Interviewer: The target is a bacterial ferrochelatase: MAQVSAQPQEHVILFPLFPQYSATSTAPLYDAVAKWVVKQRNLPGLTVIRDYYQHPLFIQSLAQSVRDYQAIHGQPEKLLMSFHGIPQPYADKGDPYADRCRITGKLLAKALGLSEDQYAISFQSRFGKQEWIKPYTDVLLEDWAKQGVKSIQVMSPAFSADCLETLEELAIENAETFKALGGESYRYIPALNSREDHLRLLNSLLQANLDALTQTLAH

The starting minibinder is: GRKIKRKVKAKNLEEAKSLMTEKQRKIVKEEIERFKEIAEKLAKLFFGSNIKLSDEEIEKYLLIRASKKIDGKNIAYIINALPLEVILN

Folding the sequences together gives this model.
Amino acid sequence: MAQVSAQPQEHVILFPLFPQYSATSTAPLYDAVAKWVVKQRNLPGLTVIRDYYQHPLFIQSLAQSVRDYQAIHGQPEKLLMSFHGIPQPYADKGDPYADRCRITGKLLAKALGLSEDQYAISFQSRFGKQEWIKPYTDVLLEDWAKQGVKSIQVMSPAFSADCLETLEELAIENAETFKALGGESYRYIPALNSREDHLRLLNSLLQANLDALTQTLAH
Amino acid sequence: GRKIKRKVKAKNLEEAKSLMTEKQRKIVKEEIERFKEIAEKLAKLFFGSNIKLSDEEIEKYLLIRASKKIDGKNIAYIINALPLEVILN
């Protein structure tokens, strides 16, 4: 924010690339904006693209990434949709993150035509001894291996690009655990990254906000 | 059992890199390049032209900034990808 204000701006569009709103991801941007706003005498107009967890183009992009991957690698017994977790007390106090992740996952399962026994929605990356939102990705993988599930594919719908939580934790560490407990095939489906359908989603969100803004500015 | 991880906050990307293993630094470098690619391709779609982004701002703050004059008014776009936090195993 401070780096933008060197030149007069009529409007600033803020686009956090977090599909589901959370106090741990999107809200820090709001905190930074608030600290900047209270110091300004000539404020620009401000728009935040808060999230897009249920946007049809987002669901279509996720579904197509799964179909493209499975066209090459075949279908697993289970598809695991793993999202970054948050502490349970955050959800108890009104953070909508977990609910929005579950909505994304259910919409994706519907778009893929999956029955309830073909997928799960879980939360990864917990730390410390406090309770986090459930079910836990690592526990679910252990349970499935012990129940005799042999092949799974795992994806990370909360992440716009691959990172430590997807490439180290999901793709390597959790794969090792699943296989050590009797699993045979564990494959990680990459995040949307720079896929063309992902870029069309992001552009559509920017364009819709610009279109609304230009109508206002013309008057 | 449950695996316990300690989350470490950093002020900027350079501080975060100093708390990482070499393997983790490589993954973070590739992550930054993925967001740069997203931002550059998105800027081409949205602005209709190639726009070079500042590597310093991307590396230091994981921020992507652009501005354009639309109907005689300056409009800025700020794309924020991730806060700088380091997770240690």
């Amino acid at each position: 924010m401070a780096q933008v204000s060197a030149q007069p701006q009529e409007h600033v569009i803020l686009f956090p690339l977090f599909p589901q709103y959370s106090a741990t991801s999107t809200a820090p941007l709001y905190d930074a904006v608030a600290k900047w706003v209270v110091k300004q005498r000539n404020l620009p107009g401000l728009t935040v693209i808060r999230d897009y967890y249920q946007h049809p183009l987002f669901i279509q992009s996720l579904a197509q990434s799964v179909r493209d991957y499975q066209a090459i690698h075949g279908q697993p017994e289970k598809l695991l949709m793993s999202f970054h977790g948050i502490p349970q007390p955050y959800a108890d106090k009104g953070d909508p993150y977990a609910d929005r992740c579950r909505i994304t996952g259910k919409l994706l399962a519907k778009a893929l035509g999956l029955s309830e026994d073909q997928y799960a929605i879980s939360f990864q990356s917990r730390f410390g001894k406090q309770e986090w939102i459930k079910p836990y990705t690592d526990v679910l993988l252990e349970d499935w291996a012990k129940q005799g599930v042999k092949s799974i594919q795992v994806m990370s719908p909360a992440f716009s690009a691959d990172c430590l939580e997807t490439l180290e934790e999901l793709a390597i560490e959790n794969a090792e655990t699943f296989k050590a407990l009797g699993g045979e095939s564990y494959r990680y489906i990459p995040a949307l990254n720079s896929r063309e359908d992902h870029l069309r989603l992001l552009n559509s969100l920017l364009q819709a906000n610009l279109d609304a803004l230009t109508q206002t500015l013309a008057h | 059992g449950r695996k316990i991880k300690r989350k470490v906050k950093a002020k900027n990307l350079e501080e975060a890199k100093s708390l990482m293993t070499e393997k983790q630094r490589k993954i973070v470098k590739e992550e930054i390049e993925r967001f740069k690619e997203i931002a550059e391709k998105l800027a081409k779609l949205f602005f209709g032209s190639n726009i070079k982004l500042s590597d310093e701002e991307i590396e230091k703050y994981l921020l992507i900034r652009a501005s354009k004059k639309i109907d005689g008014k300056n409009i800025a776009y700020i794309i924020n990808a991730l806060p700088l936090e380091v997770i240690l195993n």

Where do they meet?

Designer: The binder's second helix lies against target residues 161 to 167 and 193 to 210, while its fourth strand pairs with the target strand around Ile13. Every structure and outcome here comes from prediction, with no binding measured.

Interviewer: Sort the binder replacements p.Phe35Asn/p.Asn74Ile/p.Asn80Gln into a bin: stronger, weaker or no change.

Designer: No change predicted, so the start remains the current lead. In the helix, Asn35 gives up phenylalanine's packing on target Leu17 and only grazes Ala161. In the fourth strand, Ile74 loses a backbone hydrogen bond to target Glu10, while Gln80 keeps its backbone bonds. Binder Pro83 gains target Phe18, perhaps compensating.

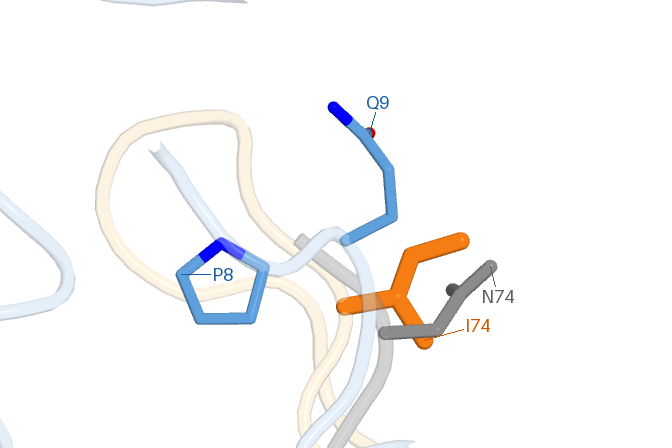
Position 74 in p.Asn74Ile, with the old side chain gray, the new one orange, and target Pro8 and Gln9 blue. Only one of the repeated predictions is pictured each time, with dashes for its possible hydrogen bonds; some don't hold up in repeat predictions, and the text doesn't count them.

Interviewer: Predict the consequence of p.Asp55Leu for target engagement.

Designer: Probably much stronger engagement, and this candidate becomes the current lead. Neither side chain at this second-strand position steadily touches the target. Elsewhere, binder Lys5 gains a backbone bond to target Gly128 and binder Arg34 packs on target Ala161, while binder Asn80 loses its backbone pairing. The effect seems indirect, possibly through the binder's fold or seating.

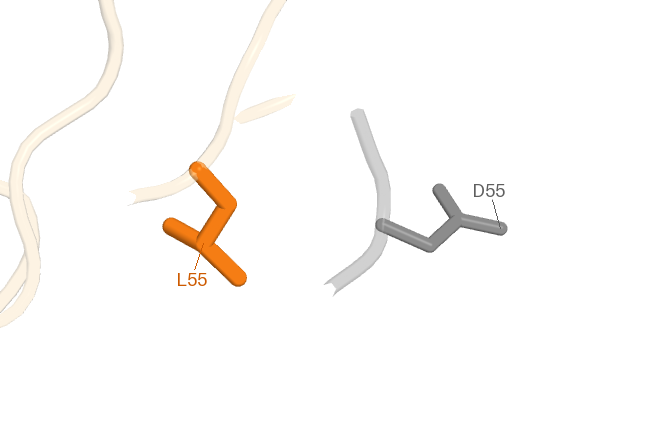
The site of p.Asp55Leu, with the old binder laid onto the new pose and no target residue close enough to draw.

Interviewer: How's binding affected by p.Arg65Ser?

Designer: It isn't, really, in the prediction, and the lead stays. This third-strand arginine only brushes target Gln3, Val4 and Gln7, and serine still brushes Val4, so there seems little to lose.

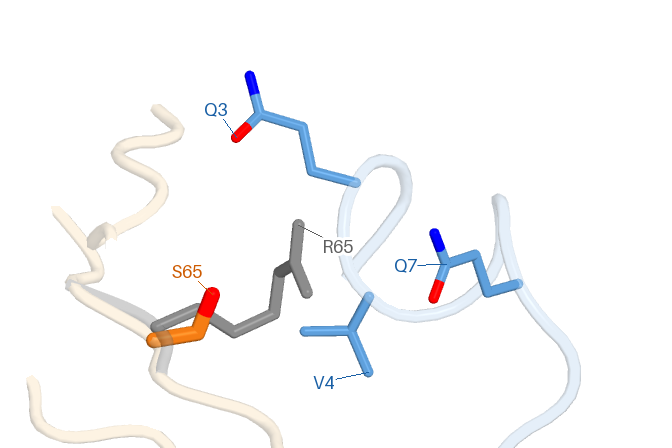
The replacement p.Arg65Ser beside target Gln3, Val4 and Gln7.

Interviewer: Would p.Phe46Leu make the binder better?

Designer: Probably not; it looks worse, so it is dropped. Phe46, in the second helix, covers target Leu206, Gln207 and Leu210. Leucine no longer reaches Leu210, suggesting that this greasy surface suits the larger ring.

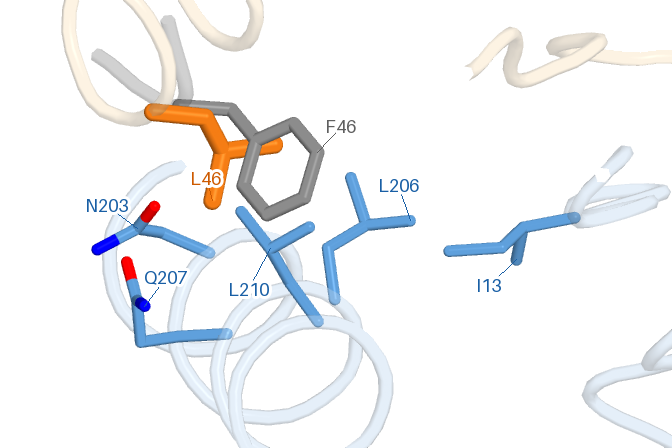
The replacement p.Phe46Leu with target Ile13, Asn203, Leu206, Gln207 and Leu210.

Interviewer: Which bin for p.Glu59Trp: stronger, weaker or no change?

Designer: A weaker binder, by prediction. From its loop, Glu59 packs on target Ala32 and forms a salt bridge with target Lys35. Tryptophan has no charge to offer and makes no lasting contact.

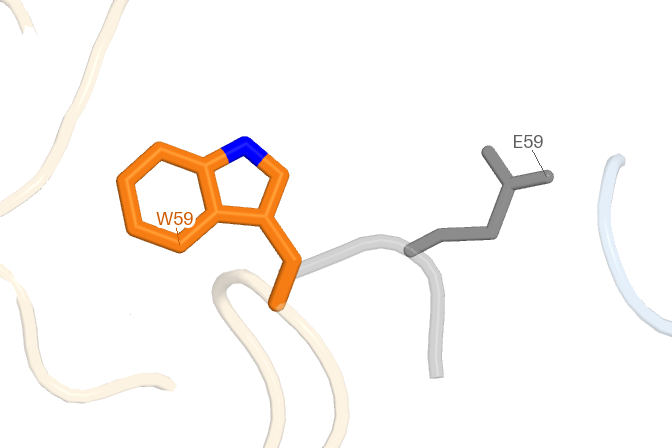
The site of p.Glu59Trp, with the old binder overlaid on the new pose and no target residue near enough to show.

Interviewer: Predict what p.Glu59Ala does to engagement.

Designer: Probably much weaker engagement. The same contacts vanish, and binder residues 2, 4 and 5 lose contacts with target Arg126 and Gly128. Since both large and small neutral side chains fare poorly, the charge likely matters. Glu59 stays.

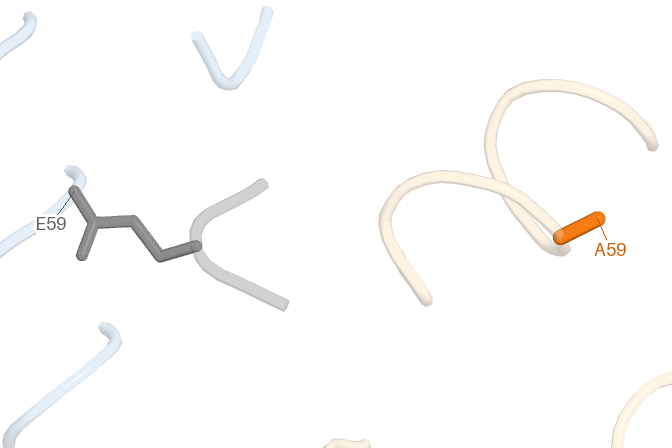
The site of p.Glu59Ala, with the old binder superposed on the new pose and no target residue within drawing range.

Interviewer: How's binding affected by p.Ile38Gln?

Designer: Negatively, the model predicts. Ile38, in the second helix, packs on target Asn193 and Ser194. Glutamine instead hydrogen-bonds to the backbone of target Ser160 and Asn193, and its helix neighbours Ile27, Arg34 and Phe35 lose packing. The new bonds apparently don't repay that loss.

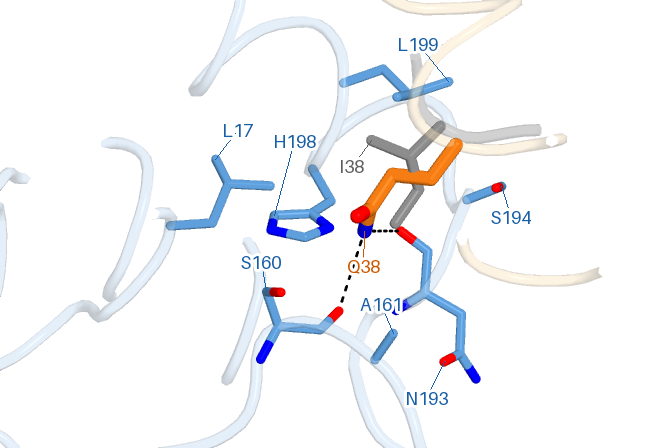
The replacement p.Ile38Gln among target residues including Ser160, Asn193 and Ser194.

Interviewer: Would p.Tyr61Leu be an improvement?

Designer: Probably not; it looks worse. In the current lead, this third-strand tyrosine rests on target Pro28, a common pairing of rings. Leucine finds no steady partner, and nearby binder Leu63 loses target Leu29.

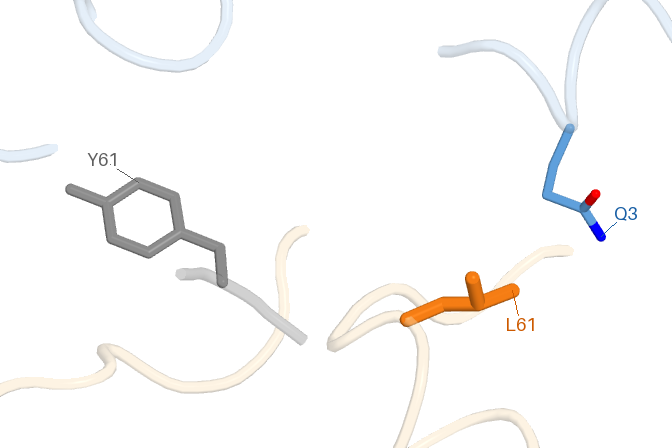
The replacement p.Tyr61Leu near target Gln3, with the old binder laid onto the new pose.

Interviewer: Sort p.Lys5Glu/p.Glu31Leu/p.Tyr61Asn into one of the three bins.

Designer: Weaker, as modelled. Lys5, in a loop, packs on target Phe127, bonds to the Gly128 backbone and forms a salt bridge with Glu173. Glutamate reverses the charge and trades all that for a backbone bond to target Tyr90. Leu31 keeps the helix's contact with target Cys163, while Asn61 only skims target Pro28. No single replacement can be blamed.

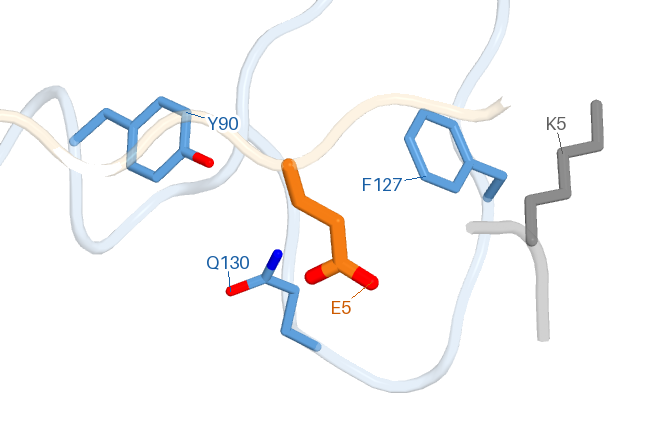
The replacement p.Lys5Glu with target Tyr90, Phe127 and Gln130, the old binder overlaid on the new pose.

Interviewer: What should p.Ile38Lys mean for engagement?

Designer: Probably far weaker engagement. Lysine hydrogen-bonds to target Ser160 but gives up the packing on Asn193 and Ser194, and other contacts along the binder helix go too. As with glutamine, a polar tip seems ill suited here, and a charged one more so.

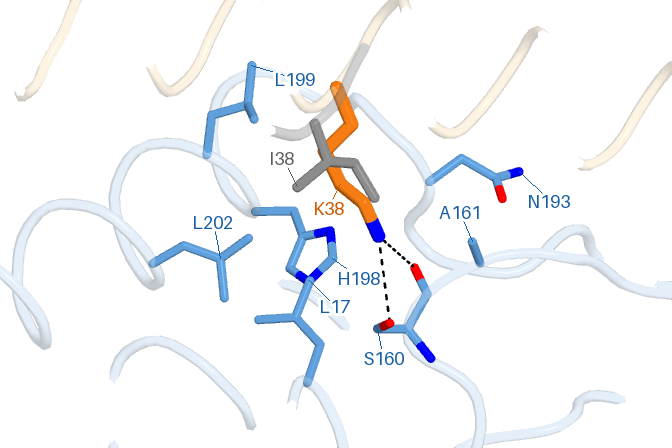
The replacement p.Ile38Lys among target residues including Ser160, Asn193 and Leu199.

Interviewer: How's binding affected by p.Lys41Tyr/p.Leu42Phe/p.Glu59Gly?

Designer: Very negatively, in the prediction. The new helix aromatics keep the old partners: target Leu199 for Tyr41, and Leu202, Asn203 and Leu206 for Phe42. Gly59 loses target Ala32 and Lys35. Given the other replacements at 59, that could account for the drop, leaving the aromatics' own effect unknown.

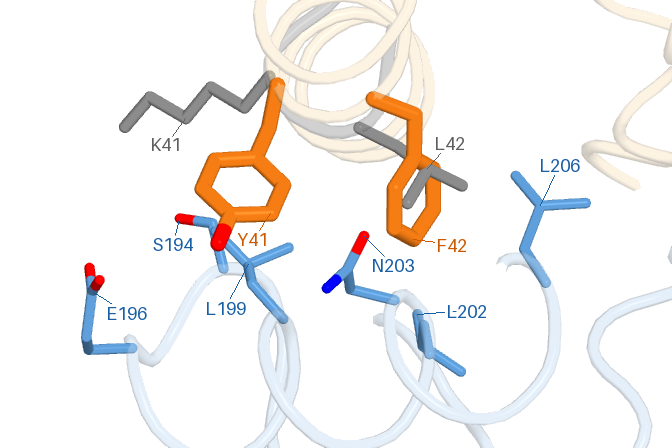
The replacements p.Lys41Tyr/p.Leu42Phe facing target residues including Leu199, Leu202, Asn203 and Leu206.

Interviewer: Would p.Arg2Tyr/p.Ile38Leu/p.Ile79Met make the binder better?

Designer: Probably not; it looks unchanged, and the lead stays. Tyr2 removes a positive loop charge beside target Arg126, but also the packing there. Leu38 touches target Asn193 and Ser194 only lightly, and Met79, in the fourth strand, keeps target Phe15 and Leu17. A nonpolar residue at 38 seems tolerable, though opposing effects could be cancelling.

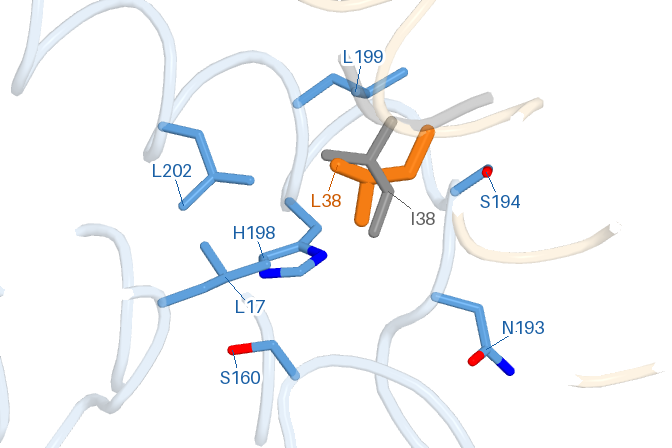
The replacement p.Ile38Leu with target residues including Asn193, Ser194, His198 and Leu199.

Interviewer: Stronger, weaker or no change for p.Ala76Gln?

Designer: Predicted weaker. This fourth-strand position keeps its backbone bonds to target His11 and Ile13, and glutamine adds packing and a hydrogen bond with target Gln9. Binder Leu63 loses target Leu29, but the contacts don't clearly explain the decline.

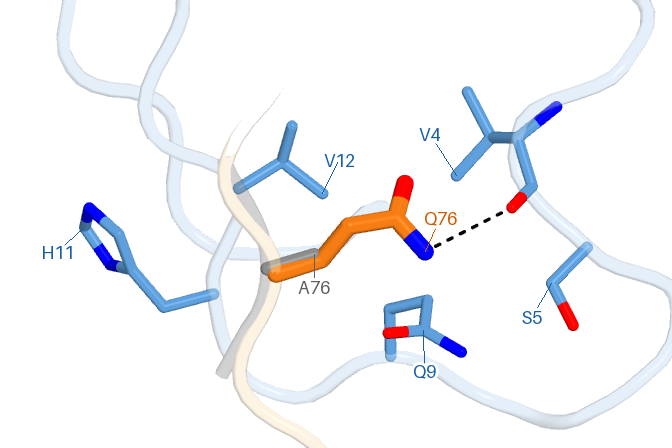
The replacement p.Ala76Gln near target Val4, Ser5, Gln9, His11 and Val12.

Interviewer: Predict the consequence of p.Arg34Val.

Designer: Probably weaker engagement. From the second helix, Arg34 packs on target Ala161 and Asp162 and hydrogen-bonds to the Asp162 backbone. Valine touches target Ala161 and Asn193 but cannot make that side-chain bond, a plausible cost.

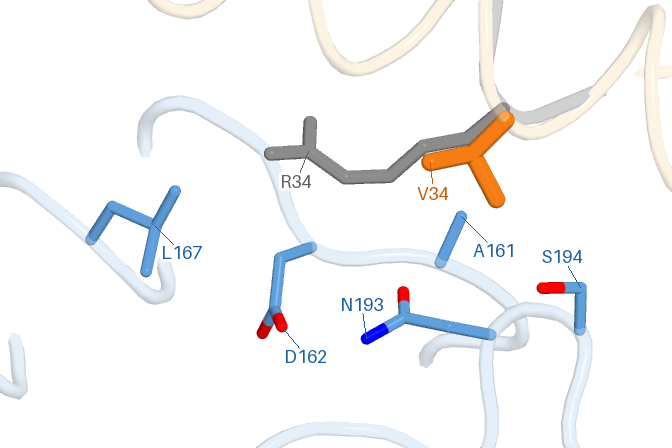
The replacement p.Arg34Val with target residues including Ala161, Asp162 and Asn193.

Interviewer: How does binding respond to p.Lys17Leu/p.Glu57Gln/p.Asn74Ile?

Designer: Positively, by prediction, and this candidate becomes the current lead. Binder positions 17, in the first helix, and 57, in the second strand, have no steady target contact before or after. Ile74 trades a hydrogen bond to target Pro8's backbone for packing on Gln7, keeping Gln9 and the strand pairing. Binder Arg65 gains a hydrogen bond to target Gln9. Credit can't be assigned, especially as Ile74 also appears in an earlier, neutral candidate.

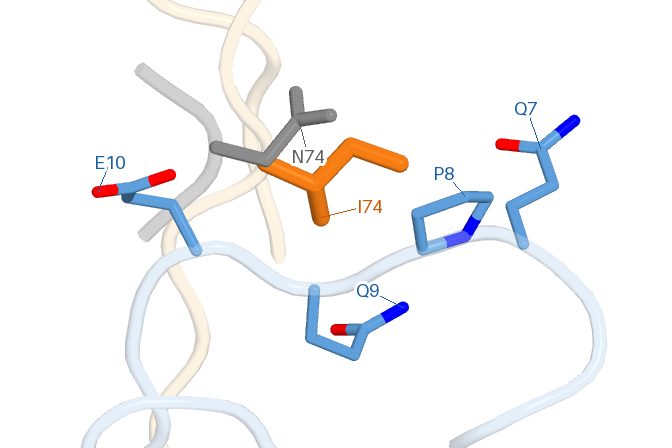
The replacement p.Asn74Ile beside target Gln7, Pro8, Gln9 and Glu10.

Interviewer: Would p.Tyr61Ile/p.Ile79Trp/p.Asn80Gln improve the binder?

Designer: Probably not; it looks much worse. Ile61 keeps target Pro28 and adds Leu29, but loses Phe18 and a hydrogen bond to the Ser25 backbone. Trp79 leaves target Leu17 for Phe15, Leu29 and Ala32, while Gln80 loses Leu17 and Phe18. Binder Ile58, Glu59 and Leu63 lose their packing on target Ala32 and Leu29, so the bulky tryptophan may be displacing them, though it isn't tested alone.

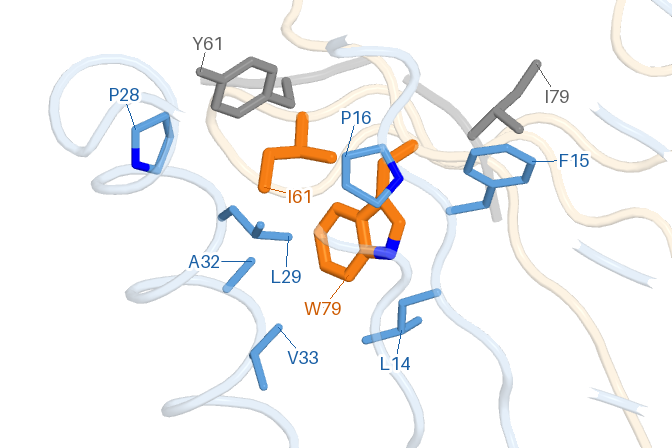
The replacements p.Tyr61Ile/p.Ile79Trp among target residues including Phe15, Pro28, Leu29 and Ala32.

Interviewer: Which design comes out best overall?

Designer: The one carrying p.Lys17Leu/p.Asp55Leu/p.Glu57Gln/p.Asn74Ile, which has a confidently modelled interface and is predicted to bind far better than the start: GRKIKRKVKAKNLEEALSLMTEKQRKIVKEEIERFKEIAEKLAKLFFGSNIKLSLEQIEKYLLIRASKKIDGKIIAYIINALPLEVILN

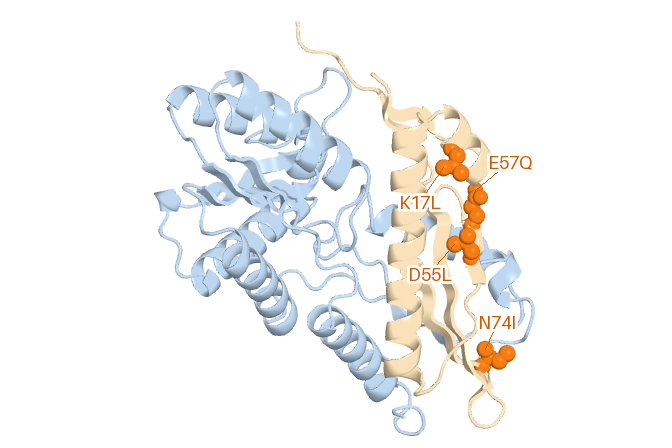
The final complex, with the target pale blue, the binder pale orange and side chains that differ from the start as orange spheres.

Interviewer: What does this target want from a binder?

Designer: The predictions favor a helix with a largely nonpolar face: Ile38 against target Asn193 and Ser194, Leu42 and Leu45 on the leucine-rich target helix, and Phe46 reaching target Leu210. Arg34 adds a hydrogen bond at target Asp162. Alongside, binder residues 74 to 78 pair by backbone with target residues 10 to 15, with small alanine preferred to glutamine at 76. Acidic Glu59 meets target Lys35, and aromatic Tyr61 covers target Pro28. Leucine is favored over aspartate at 55, despite making no steady contact.

The predictions argue against polar or charged side chains at 38, smaller ones at 34, 46 or 61, and removing the charge at 59. An extra hydrogen bond is not enough to favor a replacement, particularly when it costs existing packing.